# Minibinder mutations against an MTH1187 family thiamine-binding protein

The target was an MTH1187 family thiamine-binding protein from uncultured Bacteroides sp.

Target sequence: MSVIMEFAIFPIDKGEHVSQYVKKVVEMIDTLPCKSQLTPMGTIVECDTMDECLAVISKANAILEQDAERVYCTATFDNKPGKKDQMEHKIKAVRGE

Starting minibinder: GPTFDDLLDVQGMFASAIWRIEKTGEVEAPIRKVREAMERAARYGYTKEQLARLEREFLPAFPEEVRARVQREIREVIAAS

Structure prediction before any mutation:
């Protein structure tokens, strides 16, 4: 199963120039085994599970919370159904059809 | 074209406007900052869909009492883009 997340996360209380904070989050994501791509609108991350995507968000928030009074985060998720078809096929085979 | 830092500044301008309203209660200058952010994003080549996405992403972070004004400012820039 593959979950694609696009998320944006920013400190609200640090003024207009947020790049140093975004850099910290990007550096953390770069240490992870997931595929990622930084875009002007946010960061795209591909994980095996929803829980893995949520863990990325949790880690990003924890980094910013160290110095920020208010952190704002948005996220969208897209689950790719192709892996779903493979899992359904495997379940039917096990059940002796 | 714009640098990646220039693009991030668009989002930072929203953050700055939100915080200023929250901490000071000031409305007029933060609303002008929102308009400036939207106009800058449009000049940087954001599509109407990307500009609408900025509305969806940031509008909920504004105090409820100013949301209608913020939304009107954003939509005026989108309509003109």
């Amino acid at each position: 199963m593959s979950v694609i997340m696009e998320f944006a996360i920013f400190p609200i209380d640090k003024g207009e120039h947020v790049s140093q904070y975004v850099k910290k989050v990007v550096e953390m994501i770069d240490t992870l085994p997931c595929k990622s791509q930084l875009t002007p609108m946010g960061t795209i991350v591909e994980c095996d599970t929803m829980d893995e995507c949520l863990a990325v968000i949790s880690k990003a928030n924890a980094i910013l919370e160290q110095d920020a009074e208010r952190v704002y985060c948005t996220a969208t998720f897209d689950n790719k159904p192709g892996k779903k078809d493979q899992m359904e096929h495997k379940i039917k085979a096990v059940r002796g059809e | 074209g714009p640098t990646f830092d220039d693009l991030l500044d668009v989002q930072g301008m929203f953050a700055s406007a939100i915080w200023r309203i929250e901490k000071t209660g000031e409305v007029e200058a933060p609303i002008r900052k929102v308009r400036e952010a939207m106009e800058r994003a449009a000049r940087y080549g954001y599509t109407k869909e990307q500009l609408a996405r900025l509305e969806r992403e940031f509008l909920p972070a504004f105090p409820e009492e100013v949301r209608a004004r913020v939304q009107r400012e954003i939509r005026e820039v989108i309509a003109a883009s």

All structures and binding outcomes described here were computed, not measured.

## Round 1: Glu57 to Met and Phe58 to Met

Mutating Glu57 to Met and Phe58 to Met in the binder's third helix was predicted to strengthen binding greatly, and this design became the current lead. Met57 kept the backbone hydrogen bond to target Tyr72 and added packing against target Met41. Met58 lay against target Phe10 and Tyr72, as the phenylalanine had. This round alone could not separate the two mutations.

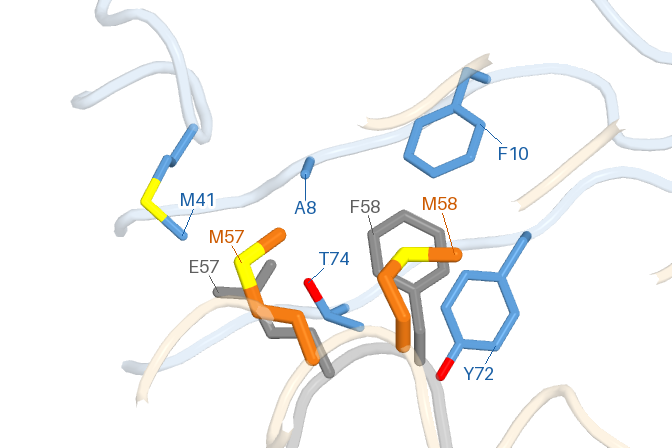
Glu57 to Met and Phe58 to Met, with old side chains gray, new ones orange and target residues, including Phe10, Met41 and Tyr72, blue. The close-ups each come from a single predicted structure, whose polar contacts are dashed; the text goes by what most predictions agree on, which may be fewer bonds.

## Round 2: Met57 to Gln

Met57 to Gln left predicted binding about the same, so methionine stayed. Glutamine traded packing against target Met41 for a hydrogen bond to that residue's backbone, while the backbone bond to target Tyr72 persisted.

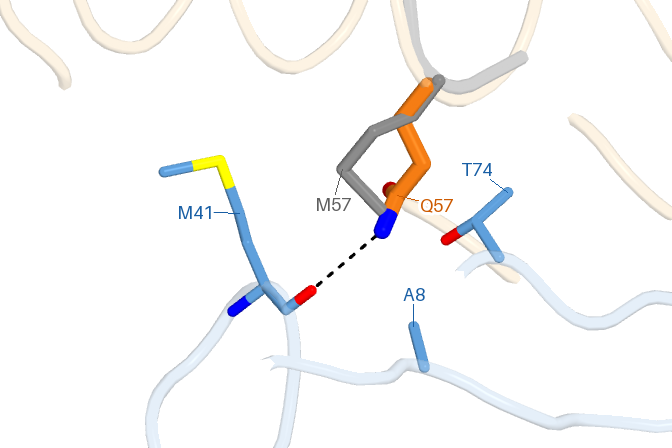
Met57 to Gln beside target Ala8, Met41 and Thr74.

## Round 3: Met57 to Glu

Reverting Met57 to Glu came out level in the prediction and was not adopted. Packing against target Met41 disappeared, but the backbone bond to target Tyr72 again survived. The first round's gain therefore probably came from Met58, whose flexible side chain may fit the target's aromatic rings better than phenylalanine.

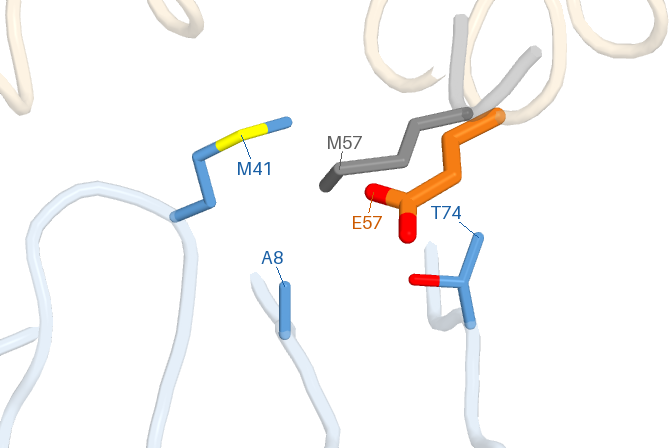
Met57 to Glu with target Ala8, Met41 and Thr74.

## Round 4: Asp5 to Glu and Ala15 to Val

Asp5 to Glu with Ala15 to Val, both in the first helix, gave a poorer predicted binder. The longer Glu5 lost the salt bridge to target Lys23 and only grazed target Ser19, while binder Asp9 lost its hydrogen bonds to the target backbone. Val15 retained alanine's contacts with target Phe10 and Ile12. Either mutation could have been responsible.

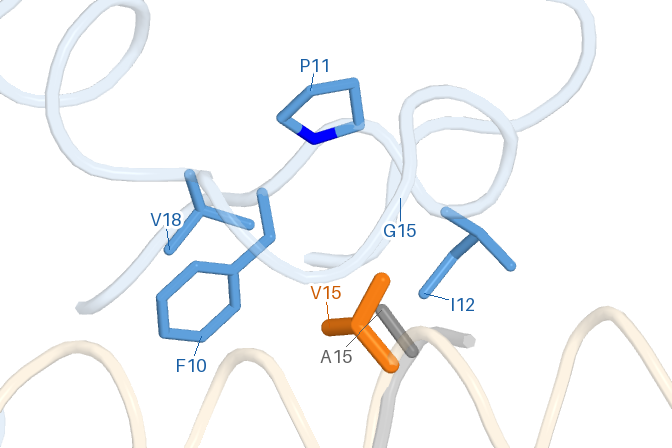
Ala15 to Val near target Phe10, Ile12 and Val18.

## Round 5: Gln50 to Glu

Predicted binding hardly moved with Gln50 to Glu, and the current lead stood. Both side chains only brushed target Met41 from the third helix, which may explain why the added charge mattered little.

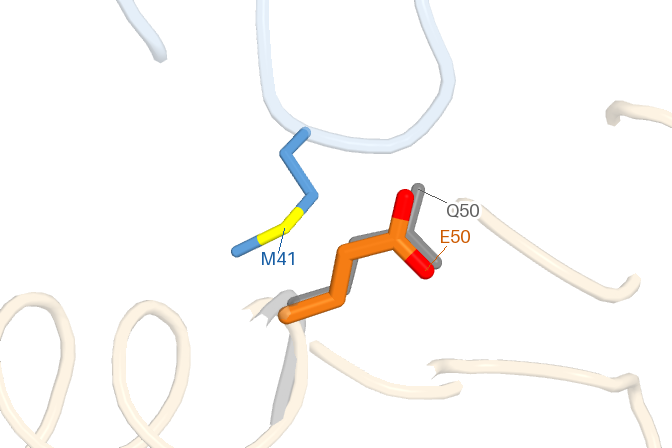
Gln50 to Glu next to target Met41.

## Round 6: Ala15 to Phe and Ala61 to Met

Ala15 to Phe and Ala61 to Met were together predicted to weaken binding sharply. Phe15 still met target Phe10 and Ile12. Met61, in the third helix, stayed against target Tyr72 and reached Ile12, but lost the backbone hydrogen bond to target Arg70. Two larger side chains converging on Ile12 may have crowded this patch.

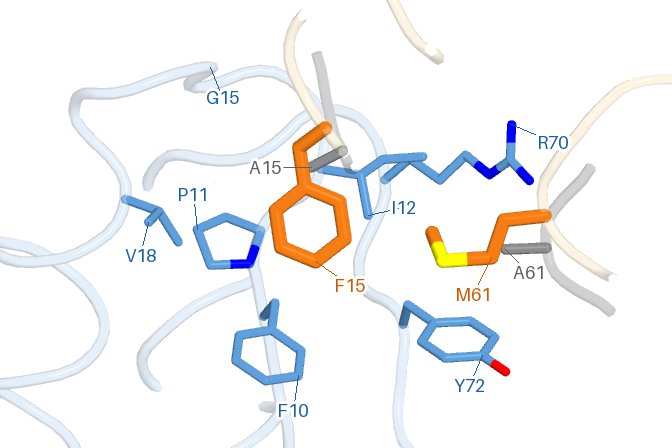
Ala15 to Phe and Ala61 to Met among target Phe10, Ile12, Arg70 and Tyr72.

## Round 7: Gly12 to Phe and Leu54 to Lys

The pairing of Gly12 to Phe and Leu54 to Lys came out behind in the prediction. Phe12 rested on target loop residues Gly15 and Glu16, which glycine had scarcely reached, but Lys54 largely gave up leucine's contact with target Met41. Putting a charge in place of that hydrophobic packing may have outweighed anything the ring added.

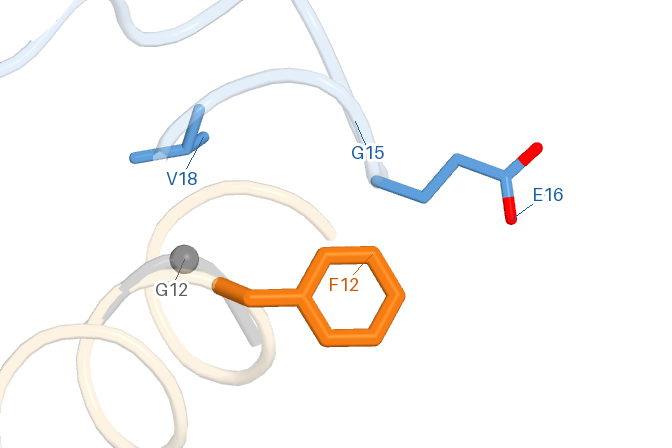
Gly12 to Phe beside target Gly15, Glu16 and Val18.

## Round 8: Arg53 to Ile

Arg53 to Ile was predicted to boost binding and was carried into the current lead. This third-helix position lost its salt bridge to target Glu6 but kept packing against target Met41, suggesting that a compact hydrophobic neighbor suited the methionine better.

Elsewhere, binder Phe4 moved from target Pro40 toward Val22 and Val26, and binder Pro2 took up contact with Pro40. The same shift had occurred in rounds 6 and 7, so it could not explain the gain by itself.

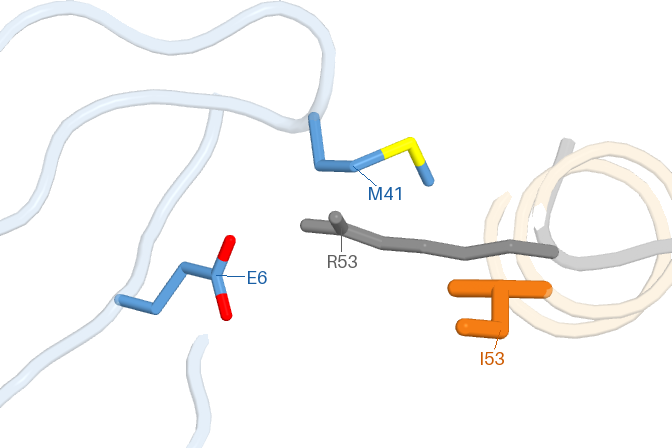
Arg53 to Ile with target Glu6 and Met41.

## Round 9: Ile18 to Val

Shortening Ile18 to Val made no clear difference to predicted binding, and isoleucine remained. Both branched side chains reached target Ile12 from the first helix, so the extra carbon appeared dispensable.

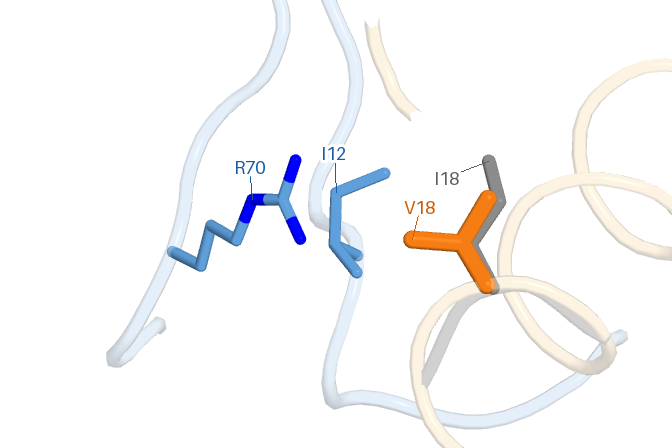
Ile18 to Val near target Ile12 and Arg70.

## Round 10: Pro2 to Ala and Phe4 to Tyr

Pro2 to Ala plus Phe4 to Tyr roughly tied with the current lead in the prediction and did not replace it. Ala2, in the binder's opening loop, preserved the contact with target Pro40. Tyr4 lost target Val22 but still covered Val26, Leu38, Thr39 and Gly42, suggesting that either aromatic ring could serve.

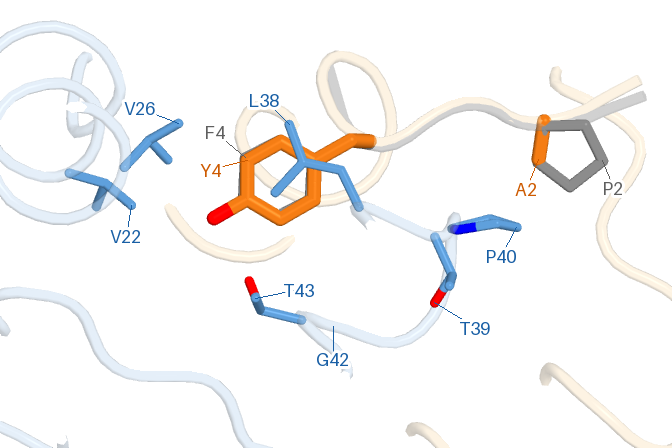
Pro2 to Ala and Phe4 to Tyr with target Val22, Val26, Leu38 and Pro40.

## Round 11: Phe4 to Leu and Lys33 to Glu

A much poorer predicted binder resulted from Phe4 to Leu and Lys33 to Glu. Of the broad target patch under the ring, Leu4 reached only Leu38. In the second helix, Glu33 lost lysine's salt bridge to target Glu16 and made no lasting contact, plausibly through charge repulsion. The cost could not be divided between these losses.

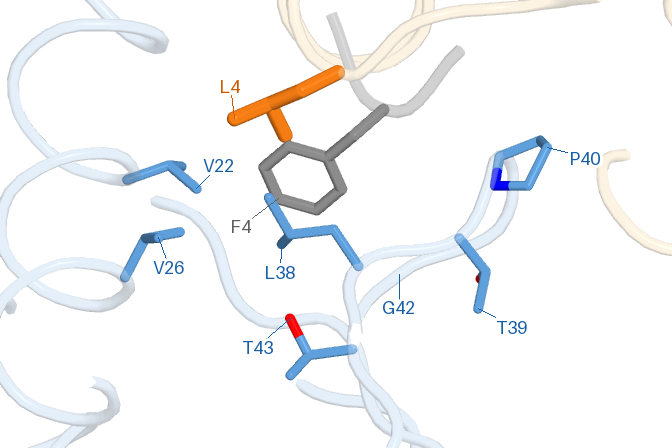
Phe4 to Leu near target Val22, Val26 and Leu38.

## Round 12: Ala61 to Trp

Ala61 to Trp was predicted to diminish binding severely. Tryptophan stayed against target Tyr72, but the backbone hydrogen bond to target Arg70 vanished, as it had with methionine. A large side chain here probably held the two chains too far apart.

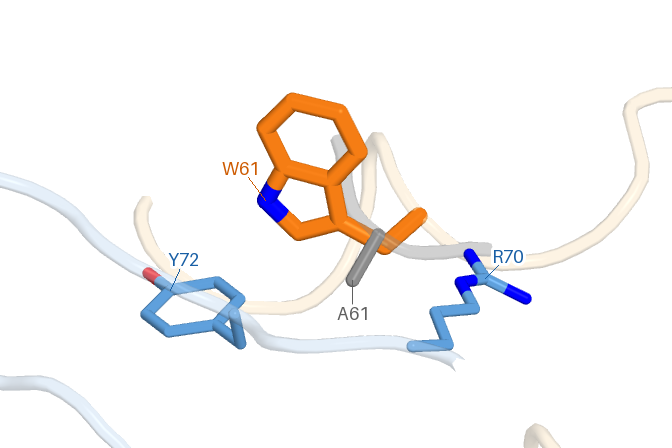
Ala61 to Trp beside target Arg70 and Tyr72.

## Round 13: Pro2 to Phe and Ser16 to Tyr

With Pro2 to Phe and Ser16 to Tyr, the design fell behind in the prediction. The rings kept the existing contacts with target Pro40 and Glu16, respectively, without finding new partners. Binder Asp9 now sat close to target Glu16, and repulsion between the acids may have contributed.

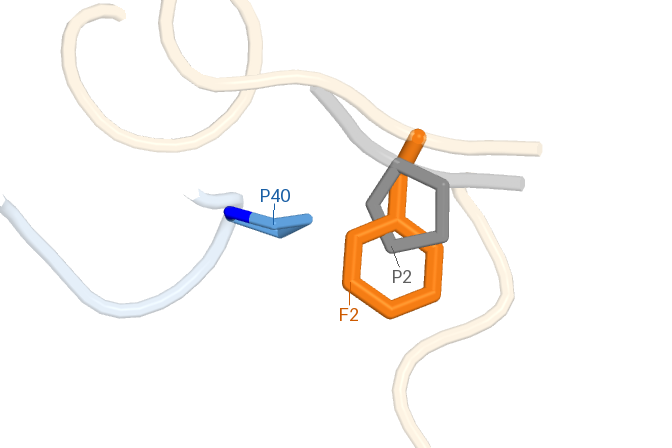
Pro2 to Phe next to target Pro40.

## Round 14: Gln50 to Ser

Gln50 to Ser had little effect on predicted binding and was not kept. In the current lead, glutamine lay against target Met41, whereas serine hardly reached it. That contact seemed to contribute little.

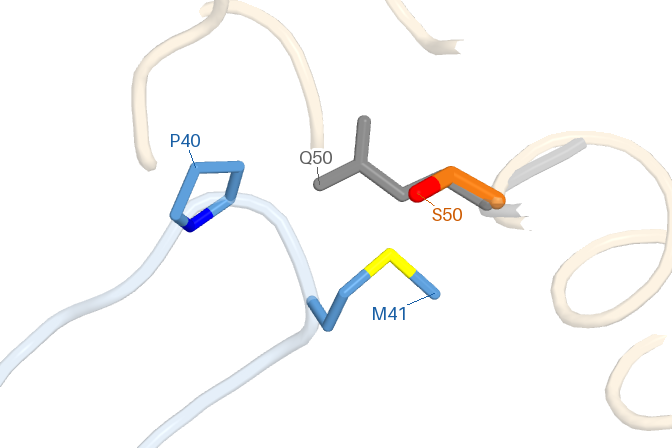
Gln50 to Ser with target Pro40 and Met41.

## Round 15: Leu8 to Met

Changing Leu8 to Met was predicted to weaken binding. Both residues contacted Ser19 and Val22 on a target helix, but their neighbors rearranged: binder Pro2 left target Pro40, and binder Phe4 exchanged target Val26 and Thr39 for Ser19 and Lys23. Leucine's branched shape may have seated this end of the first helix better.

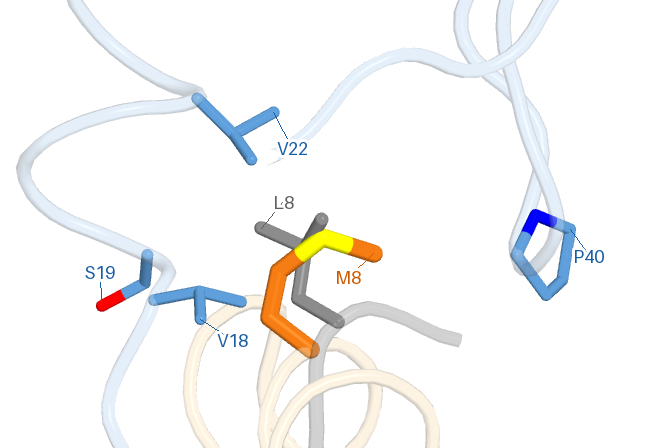
Leu8 to Met near target Ser19, Val22 and Pro40.

## Round 16: Ala15 to Val and Met57 to Gln

Combining Ala15 to Val with Met57 to Gln produced a poorer predicted binder. Gln57 kept the backbone bond to target Tyr72, and Val15 added target Val18 to its contacts. However, binder Trp19 lost target Arg70, and binder Met58 lost target Tyr72. Since Gln57 had been neutral on an earlier lead, valine was the likelier cause, perhaps wedging the surfaces apart.

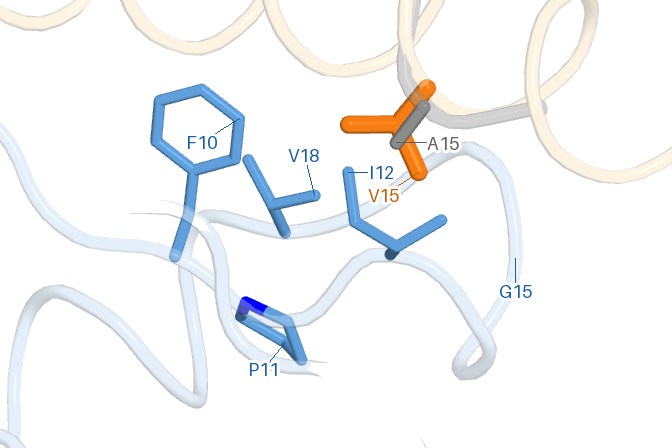
Ala15 to Val among target Phe10, Ile12 and Val18.

## Round 17: Leu7 to Ile and Ser16 to Arg

Leu7 to Ile and Ser16 to Arg together came out far behind in the prediction. Where serine had simply touched target Glu16, arginine added a salt bridge and a hydrogen bond to the backbone of target Gly15. Ile7, however, kept target Pro40 but lost Met41, and binder Phe4 lost target Val22, Thr39 and Gly42. The new polar contacts apparently could not offset the disturbed packing, though neither mutation was tested alone.

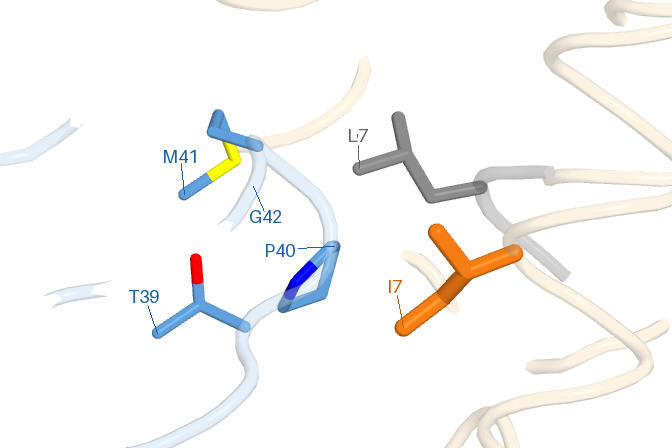
Leu7 to Ile beside target Pro40 and Met41.

## Round 18: Pro2 to Leu and Ala15 to Lys

Pro2 to Leu with Ala15 to Lys was predicted to diminish binding greatly. The binder could not be placed reliably, so no new contacts could explain the result. One possibility was that a long, charged lysine could not fit where alanine had met target Phe10 and Ile12.

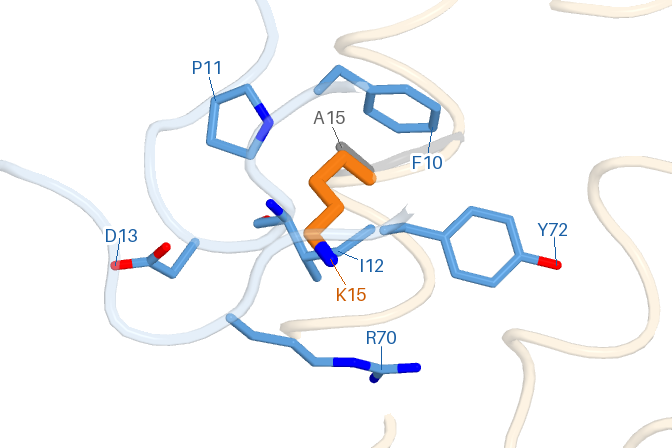
Ala15 to Lys, overlaid on the current lead's pose, near target Phe10, Ile12 and Tyr72.

## Round 19: Tyr46 to Leu and Gln50 to Trp

Tyr46 to Leu and Gln50 to Trp were jointly predicted to weaken binding. From a binder loop, tyrosine had covered target Pro40 and Met41 and hydrogen-bonded to the Pro40 backbone, whereas leucine only skimmed Pro40. Trp50 maintained contact with target Met41, but binder Leu54 lost it. Thinner coverage of this target loop was a plausible cause.

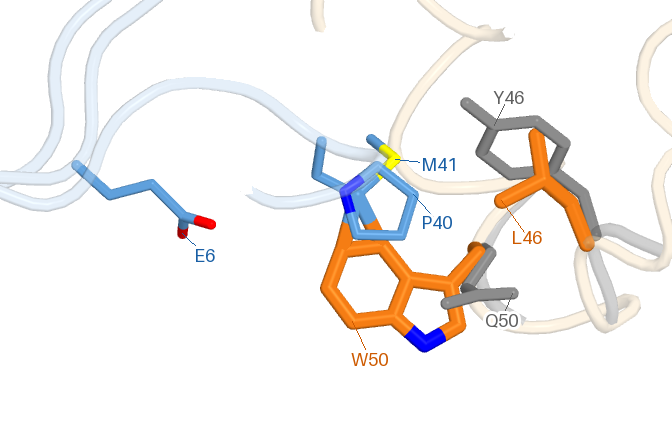
Tyr46 to Leu and Gln50 to Trp with target Glu6, Pro40 and Met41.

## The final design and what the target wants

The best predicted binder was the round 8 design, far ahead of the start and carrying Arg53 to Ile, Glu57 to Met and Phe58 to Met. Its interface was modelled with confidence.

Final sequence: GPTFDDLLDVQGMFASAIWRIEKTGEVEAPIRKVREAMERAARYGYTKEQLAILERMMLPAFPEEVRARVQREIREVIAAS

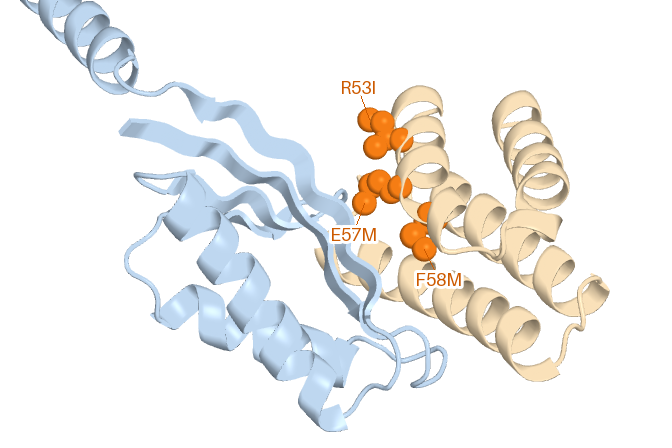
The final complex, with the target pale blue, the binder pale orange and side chains that differ from the start as orange spheres.

The predictions favored well-fitted hydrophobic side chains: binder Met58 against target Phe10 and Tyr72, and binder Ile53 against target Met41. Binder Leu7, Tyr46 and Leu54 completed the cover over target Pro40 and Met41, although they were only mutated in pairs. Near target Val22, leucine was preferred to methionine at binder position 8, and an aromatic ring appeared to suit position 4.

Small residues were favored at binder position 61, where alanine allowed the backbone bond to target Arg70, and probably at position 15. Binder Trp19 against target Ile12 and the salt bridges from binder Glu22 and Lys33 to target Arg70 and Glu16, respectively, remained in the model but were never tested individually. Binder positions 18, 50 and 57 tolerated the single mutations tried.

The predictions argued against bulk at binder position 61 and, less directly, against bulk at 15, lysine at 54 and an acid facing target Glu16.